Engineer: The target is alanine racemase from Faecalibacterium, possibly just one domain of it: MGSVLQVIGIMPLKKNVPHPRTADWKLKTCPECGRECWYQTNNAKLVLRVNPDMKFVCSECALKAGRN
The starting nanobody, numbered sequentially along the chain, is: QVQLVESGGGSVQAGGSLRLSCVASGDTSSIFIVGWFRQAPGKEREGVAALNRRRGRIYYADSVKGRFTVSLDNAKNTVYLQMNSLKPEDTALYYCAAFTTFTANREYPLNNNYWGQGTQVTVSA

Predicted starting complex, target first:
Amino acid sequence: MGSVLQVIGIMPLKKNVPHPRTADWKLKTCPECGRECWYQTNNAKLVLRVNPDMKFVCSECALKAGRN
Amino acid sequence: QVQLVESGGGSVQAGGSLRLSCVASGDTSSIFIVGWFRQAPGKEREGVAALNRRRGRIYYADSVKGRFTVSLDNAKNTVYLQMNSLKPEDTALYYCAAFTTFTANREYPLNNNYWGQGTQVTVSA
């Protein structure tokens, strides 16, 4: 098996999106860097049912992971 | 860099059927999950159905299982939601959503989920 693109859900950073866009956005910390970001709870529920190994990180950490 | 356009909504009597379409354009090869959400007035948006293109895994919410079918036409970049045996409680604005992989070397991958503007479904008793 060759290198596989990582399937990552991206959480918008609070500094870039100060207010939740819908009521189901909950404030969480990025597990990789600790920055505050938005977890889109209804999206995540659906996605995890069809892709249970999905990880959620902020956009900056997703970029770093893609570069490695 | 994915655009989604829903169509097929409308008004129908209880027991009726509708088929929603969602046409994707842009970087469609990056889409790995497609799904349908709905939101009724005063309620939270809920996931209705989803399909994982890589694994073929399909999910339906319990409230629609057995009545709704999600499918994909790759040649047309179109996702369908066939809705049968419709009930008044299915009345909602229905949204198509796509979730993409991201590629290495992208600067600030600001978004990997994309949404259409929605199509209204109204089911009268």

Analyst: All structures and effects on binding here come from computation, and none from experiment.

Engineer: What happens with F to V at position 32 of the nanobody? This CDR1 phenylalanine rests against target V7 and M54.

Analyst: The mutant outperforms the start in silico and becomes the working design. Valine keeps target V7 but lets go of M54, while binder E44 gains a hydrogen bond to target N42. A smaller hydrophobic group may let the surfaces settle together more comfortably.

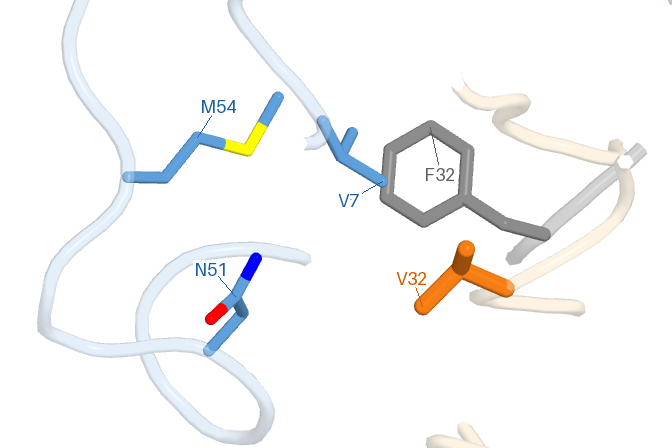
F to V at position 32 beside target V7, N51 and M54, with the old side chain gray, the new one orange and target residues blue. Dashes in these pictures mark polar contacts in a single prediction; the discussion ignores those that don't recur across predictions.

Engineer: And A to P at position 104, in CDR3? The alanine only grazes target G66 and N68.

Analyst: It ranks about level, so alanine stays. Proline sits against target G66, apparently too small a gain to matter.

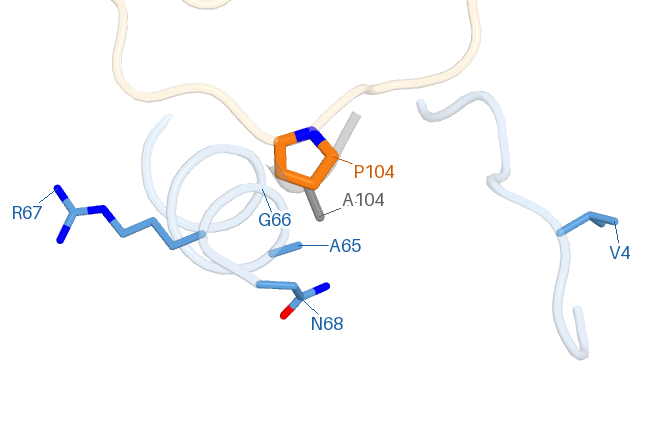
A to P at position 104, near target G66, R67 and N68.

Engineer: Take G to D at position 35, N to T at 52 and F to D at 102. G35 has no stable partner. N52, in CDR2, touches target V50 and hydrogen-bonds to its backbone. F102, in CDR3, contacts target I8, A62 and G66 and pairs backbones with Q6.

Analyst: The predicted effect is strongly negative, and no reliable binding arrangement emerges. Putting a charge where the ring meets nonpolar surface is plausibly costly, but any of the changes could contribute.

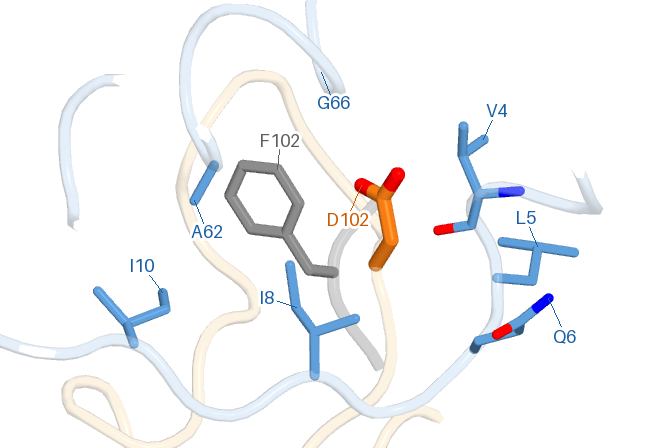
F to D at position 102, overlaid on the earlier pose near target Q6, I8, A62 and G66.

Engineer: What about Y to F at position 59? This CDR2 tyrosine lies against target L46 and R49.

Analyst: That ranks lower. Phenylalanine keeps the same neighbors, though binder F102 loses its backbone bond to target Q6. The hydroxyl may suit a partly exposed spot beside an arginine, but the local contacts don't explain the drop.

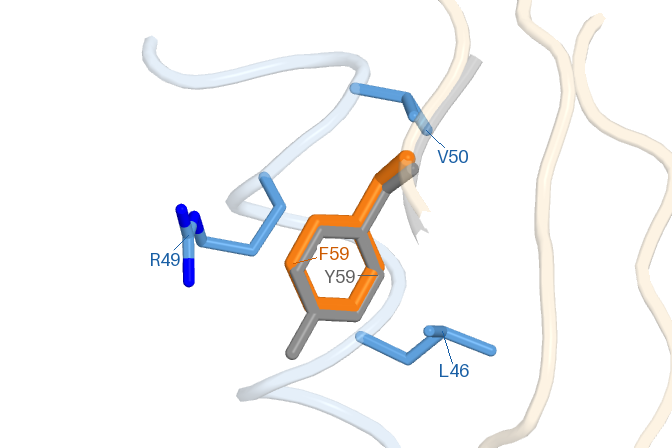
Y to F at position 59, with target L46, R49 and V50.

Engineer: Suppose we make L to R at position 51, a CDR2 residue that just brushes target V50.

Analyst: It underperforms in silico, and its placement on the target is uncertain. This position usually faces the nanobody's core, so a charge might disturb the loop's support.

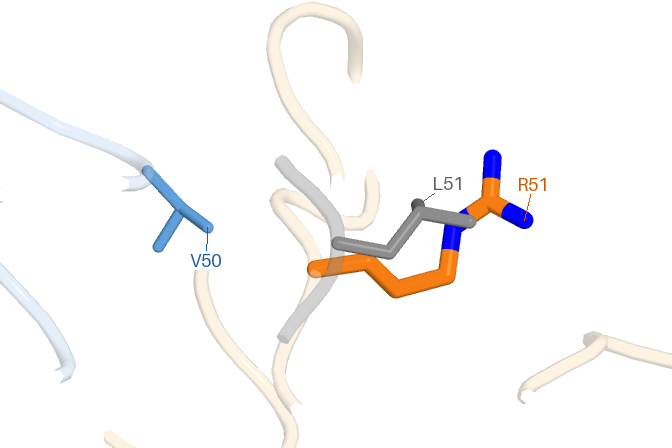
L to R at position 51, overlaid near target V50.

Engineer: How about R to S at position 57, F to W at 99 and R to S at 106? R57, in CDR2, touches target V50 and P52. In CDR3, F99 meets target V47, and R106 has no lasting contact.

Analyst: This mutant ranks much higher, and all three changes enter the working design. S57 touches target V50 and hydrogen-bonds to its backbone, W99 spans target N43 and V47, and S106 skims target L63. Binder F102 loses its bond to target Q6, so that bond seems dispensable. The larger ring may cover the target helix better, though this mutant cannot apportion credit.

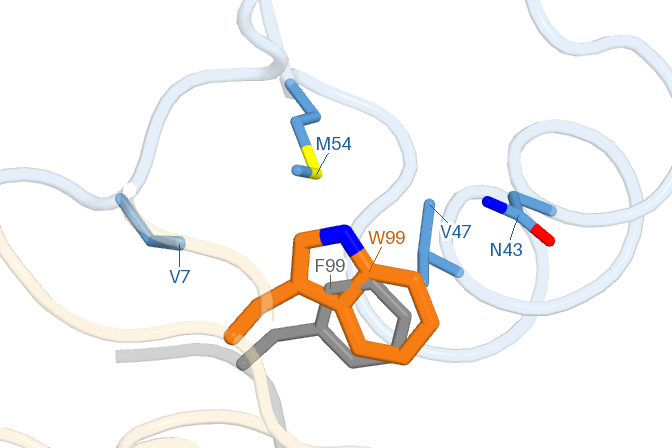
F to W at position 99, among target V7, N43, V47 and M54.

Engineer: Consider V to I at position 32, L to T at 110 and N to R at 112. V32 touches target V7. In CDR3, L110 nestles against target I10, A62 and L63, while N112 touches I10 and hydrogen-bonds to the backbone of I8.

Analyst: It underperforms badly in silico, and the binder shifts. I32 keeps target V7, but T110 has no steady partner and R112 only grazes target I10. Binder W99 leaves target N43, and binder E44 nears the like-charged target D24. Losing both hydrophobic cover and a backbone bond is a likely cause, though neither is isolated.

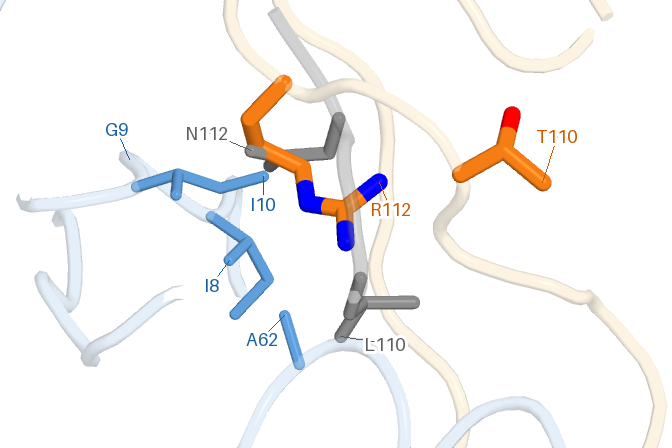
L to T at position 110 and N to R at 112, with the old binder overlaid on the new pose near target I8, I10 and A62.

Engineer: What does S to R at position 57 do alone? The serine touches target V50 and bonds to its backbone.

Analyst: The predicted effect is neutral, and serine stays. Arginine bonds to the backbone of target R49 instead and touches V50 and P52. Since either serves, the earlier gain probably comes from W99, S106 or both.

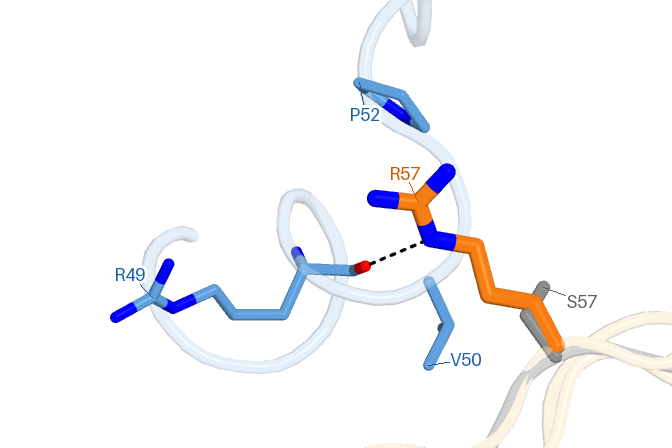
S to R at position 57, beside target R49, V50 and P52.

Engineer: And A to V at position 104? In the working design, this alanine has no consistent target contact.

Analyst: The predicted effect is positive, so valine is carried forward. It fits against target L63, G66 and R67 and makes a backbone-to-backbone hydrogen bond with target G2. Its branched side chain may fill space that alanine leaves open, while retaining the backbone NH that proline lacks.

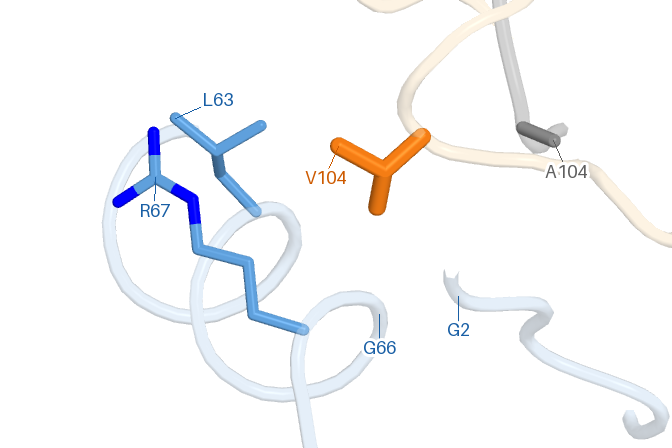
A to V at position 104, with target G2, L63, G66 and R67.

Engineer: What of E to R at position 107, a CDR3 residue with no regular partner on the target?

Analyst: The mutant ranks lower. Arginine finds no partner either, and binder T101 picks up target Q6. The contacts don't account for the loss, though reversing the charge might alter the loop's shape.

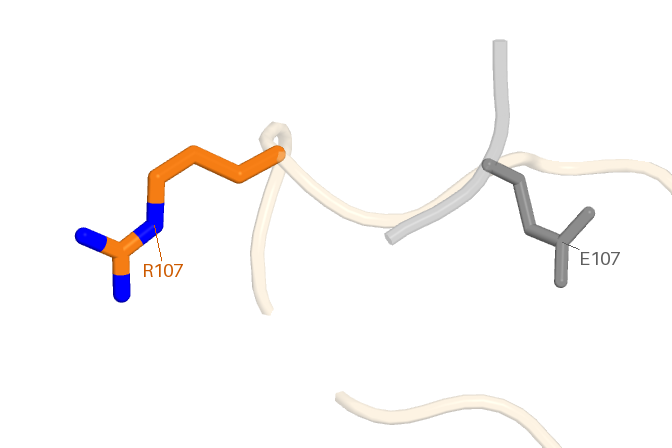
E to R at position 107, with the old binder overlaid on the new pose and no target residue near enough to draw.

Engineer: Take N to I at position 52, R to L at 55 and N to V at 105. N52 bonds to the backbone of target V50, R55 in CDR2 forms a salt bridge with target D53, and N105 in CDR3 touches target M1.

Analyst: The predicted effect is heavily negative, with no dependable docked structure. Hydrophobic side chains can supply neither the hydrogen bond nor the salt bridge, which may explain it, but the individual costs are unresolved.

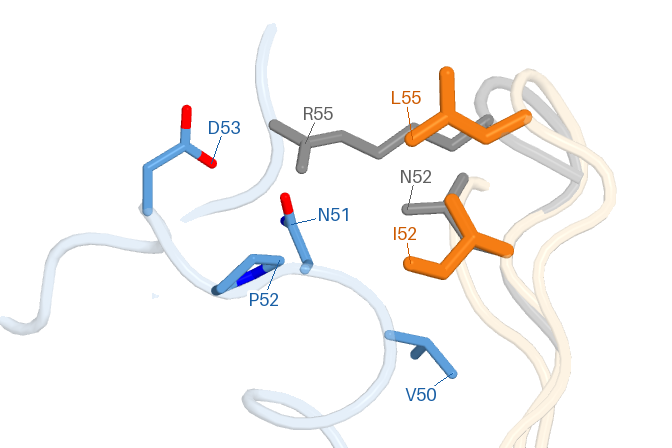
N to I at position 52 and R to L at 55, overlaid on the earlier pose near target V50 and D53.

Engineer: How does Y to E at position 59 fare, replacing the ring against target L46 and R49?

Analyst: It underperforms in silico. Glutamate forms a salt bridge with target R49 and touches V50, and the backbone of binder Y60 bonds to R49. However, position 59 and binder F37 both lose target L46, binder W99 loses target N43, and binder K65 approaches the like-charged R49. Given the phenylalanine result, this site seems to prefer ring and hydroxyl together.

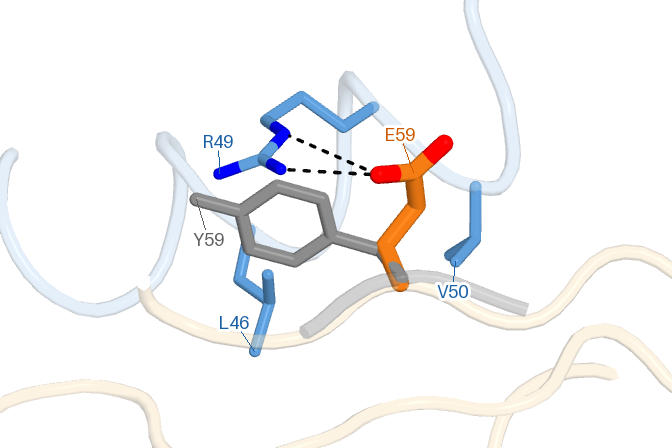
Y to E at position 59, next to target L46, R49 and V50.

Engineer: And R to E at position 55, where arginine pairs with target D53?

Analyst: That ranks lower. Glutamate holds no stable contact, although binder T101 gains target Q6. The likely cost is the lost salt bridge, perhaps with repulsion between the acids.

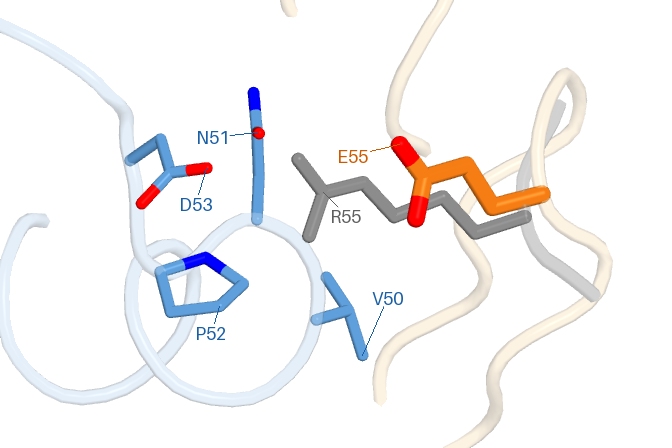
R to E at position 55, near target P52 and D53.

Engineer: What about T to A at position 101? This CDR3 threonine leans on target L5.

Analyst: The mutant ranks far lower. Alanine touches target L5 and Q6, but binder F102 loses target V4 and I10, and its backbone bond moves from V4 to Q6. Binder E44 also meets target A23, close to the like-charged D24. Threonine favors extended backbones, so it may keep the loop aligned with the target's N-terminal stretch.

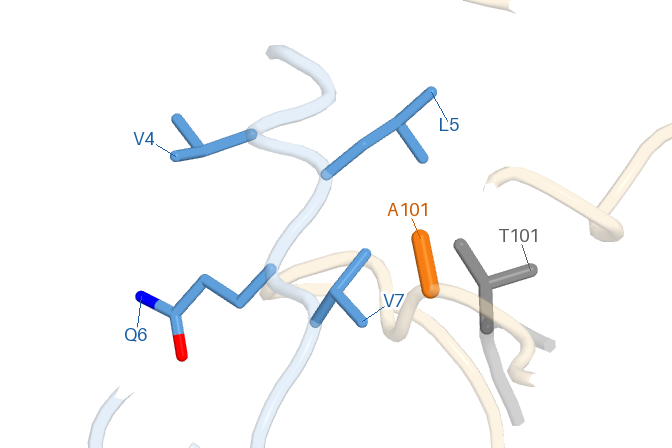
T to A at position 101, alongside target V4, L5, Q6 and V7.

Engineer: Consider G to N at position 35, F to N at 102 and N to T at 105. G35 brushes target L46, F102 contacts target V4, I8 and I10 and pairs backbones with V4, and N105 touches target M1.

Analyst: It underperforms by a wide margin in silico. N35 reaches target L46 and binder W99 gains target G9, but N102 has no steady contact and T105 only skims target L63. Binder I33, E44 and T101 lose target V50, N42 and L5, respectively. Removing the ring from its hydrophobic cluster is a plausible cause, though the changes are confounded.

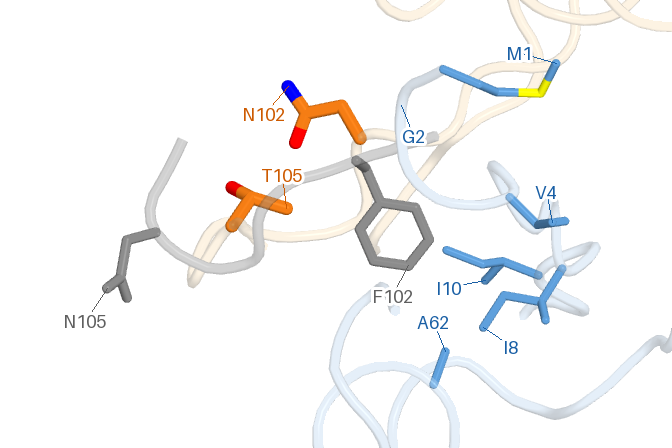
F to N at position 102 and N to T at 105, near target M1, V4, I8 and I10.

Engineer: Suppose we combine G to F at position 35, L to W at 51 and V to Y at 104. G35 and L51 lightly touch target L46 and V50, respectively. V104 contacts target L63, G66 and R67 and bonds to G2.

Analyst: The predicted effect is sharply negative, and the complex has no trustworthy arrangement. Each change adds a bulky ring, so crowding is plausible, but I can't say where.

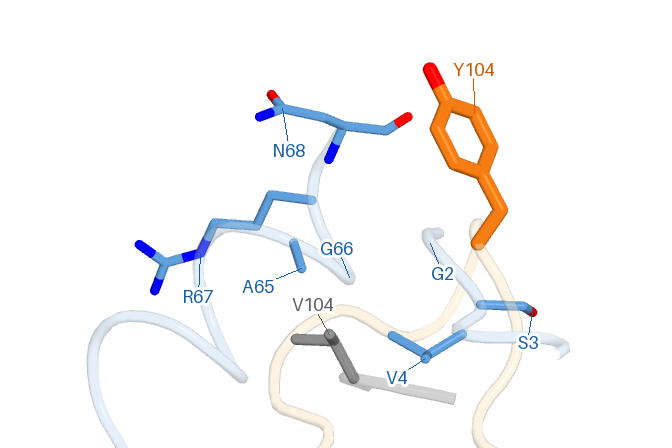
V to Y at position 104, overlaid on the earlier pose near target G2, G66 and R67.

Engineer: How about I to V at position 33, Y to E at 59 and T to R at 103? I33, in CDR1, meets target V47, V50 and N51, and Y59 covers target L46 and R49. T103, in CDR3, touches target M1 and hydrogen-bonds to S3.

Analyst: This ranks much lower. V33 keeps its neighbors. E59 again bridges to target R49, with binder K65 close by and binder F37 losing target L46. R103 merely grazes target V4, and binder F102 loses its hold on V4. The drop exceeds that for E59 alone, possibly because R103 unsettles the N-terminal pairing.

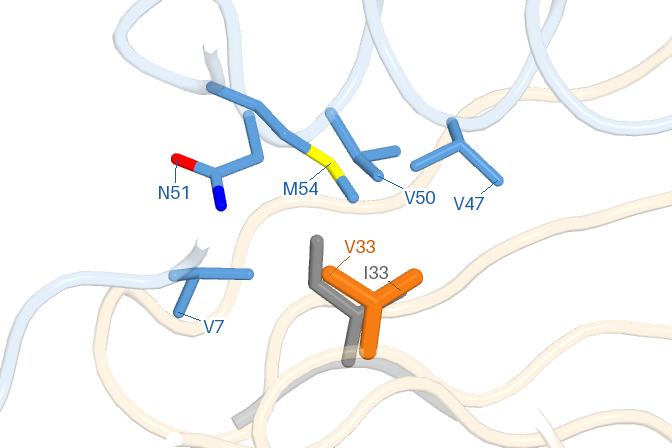
I to V at position 33, among target V47, V50 and N51.

Engineer: And R to W at position 54? This CDR2 arginine hydrogen-bonds to the backbone of target L5.

Analyst: It underperforms in silico. Tryptophan rests on target L5 without that bond. Binder F102 loses target V4, and binder V104 loses its bond to target G2. Arginine may help pin the target's N-terminus where CDR3 can engage it.

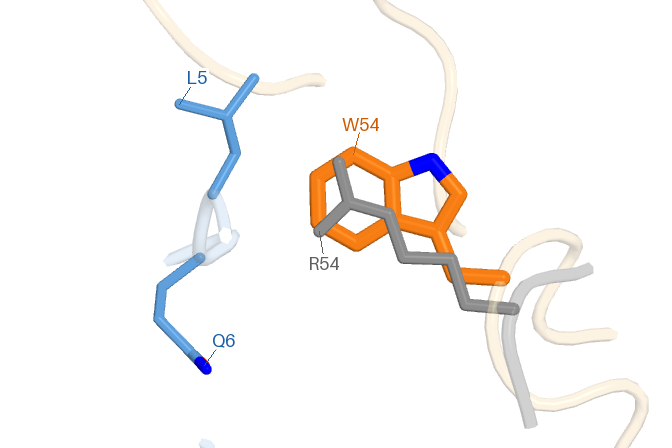
R to W at position 54, beside target L5 and Q6.

Engineer: Which design comes out best overall?

Analyst: The working design with F to V at position 32, R to S at 57, F to W at 99, A to V at 104 and R to S at 106. It ranks far higher than the start, with a confidently predicted interface: QVQLVESGGGSVQAGGSLRLSCVASGDTSSIVIVGWFRQAPGKEREGVAALNRRRGSIYYADSVKGRFTVSLDNAKNTVYLQMNSLKPEDTALYYCAAWTTFTVNSEYPLNNNYWGQGTQVTVSA

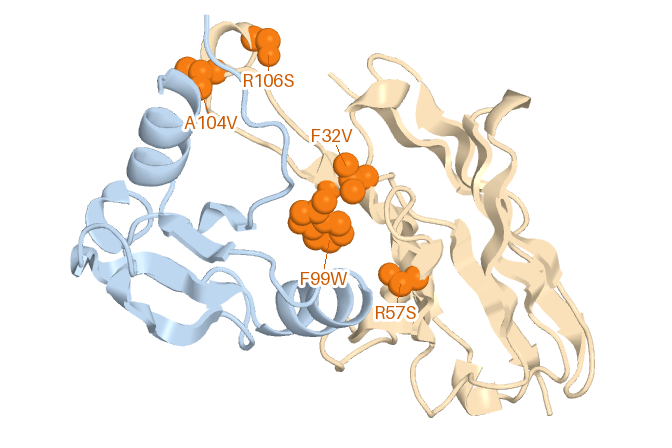
The final complex, with the target pale blue, the binder pale orange and side chains that differ from the start as orange spheres.

Engineer: So what does this target want from a binder?

Analyst: The predictions favor a CDR3 that follows the target's N-terminal stretch, with threonine at binder position 101, backbone bonds from 102 and 104, and support from R54. They favor compact valines at 32 and 104, tyrosine at 59 over target L46 and R49, and a positive charge at 55 facing target D53. Position 57 accepts serine or arginine.

On evidence from combined changes only, they also favor tryptophan at binder position 99 against the target helix, hydrophobic F102 and L110 around target I10, and hydrogen-bonding N52, T103 and N112.

They disfavor trimming binder T101, putting arginine at 51 or 107, and trading the ring at 59 for a salt bridge. Polar replacements in the hydrophobic cluster and larger residues at 35 also look risky, though they appear only alongside other changes.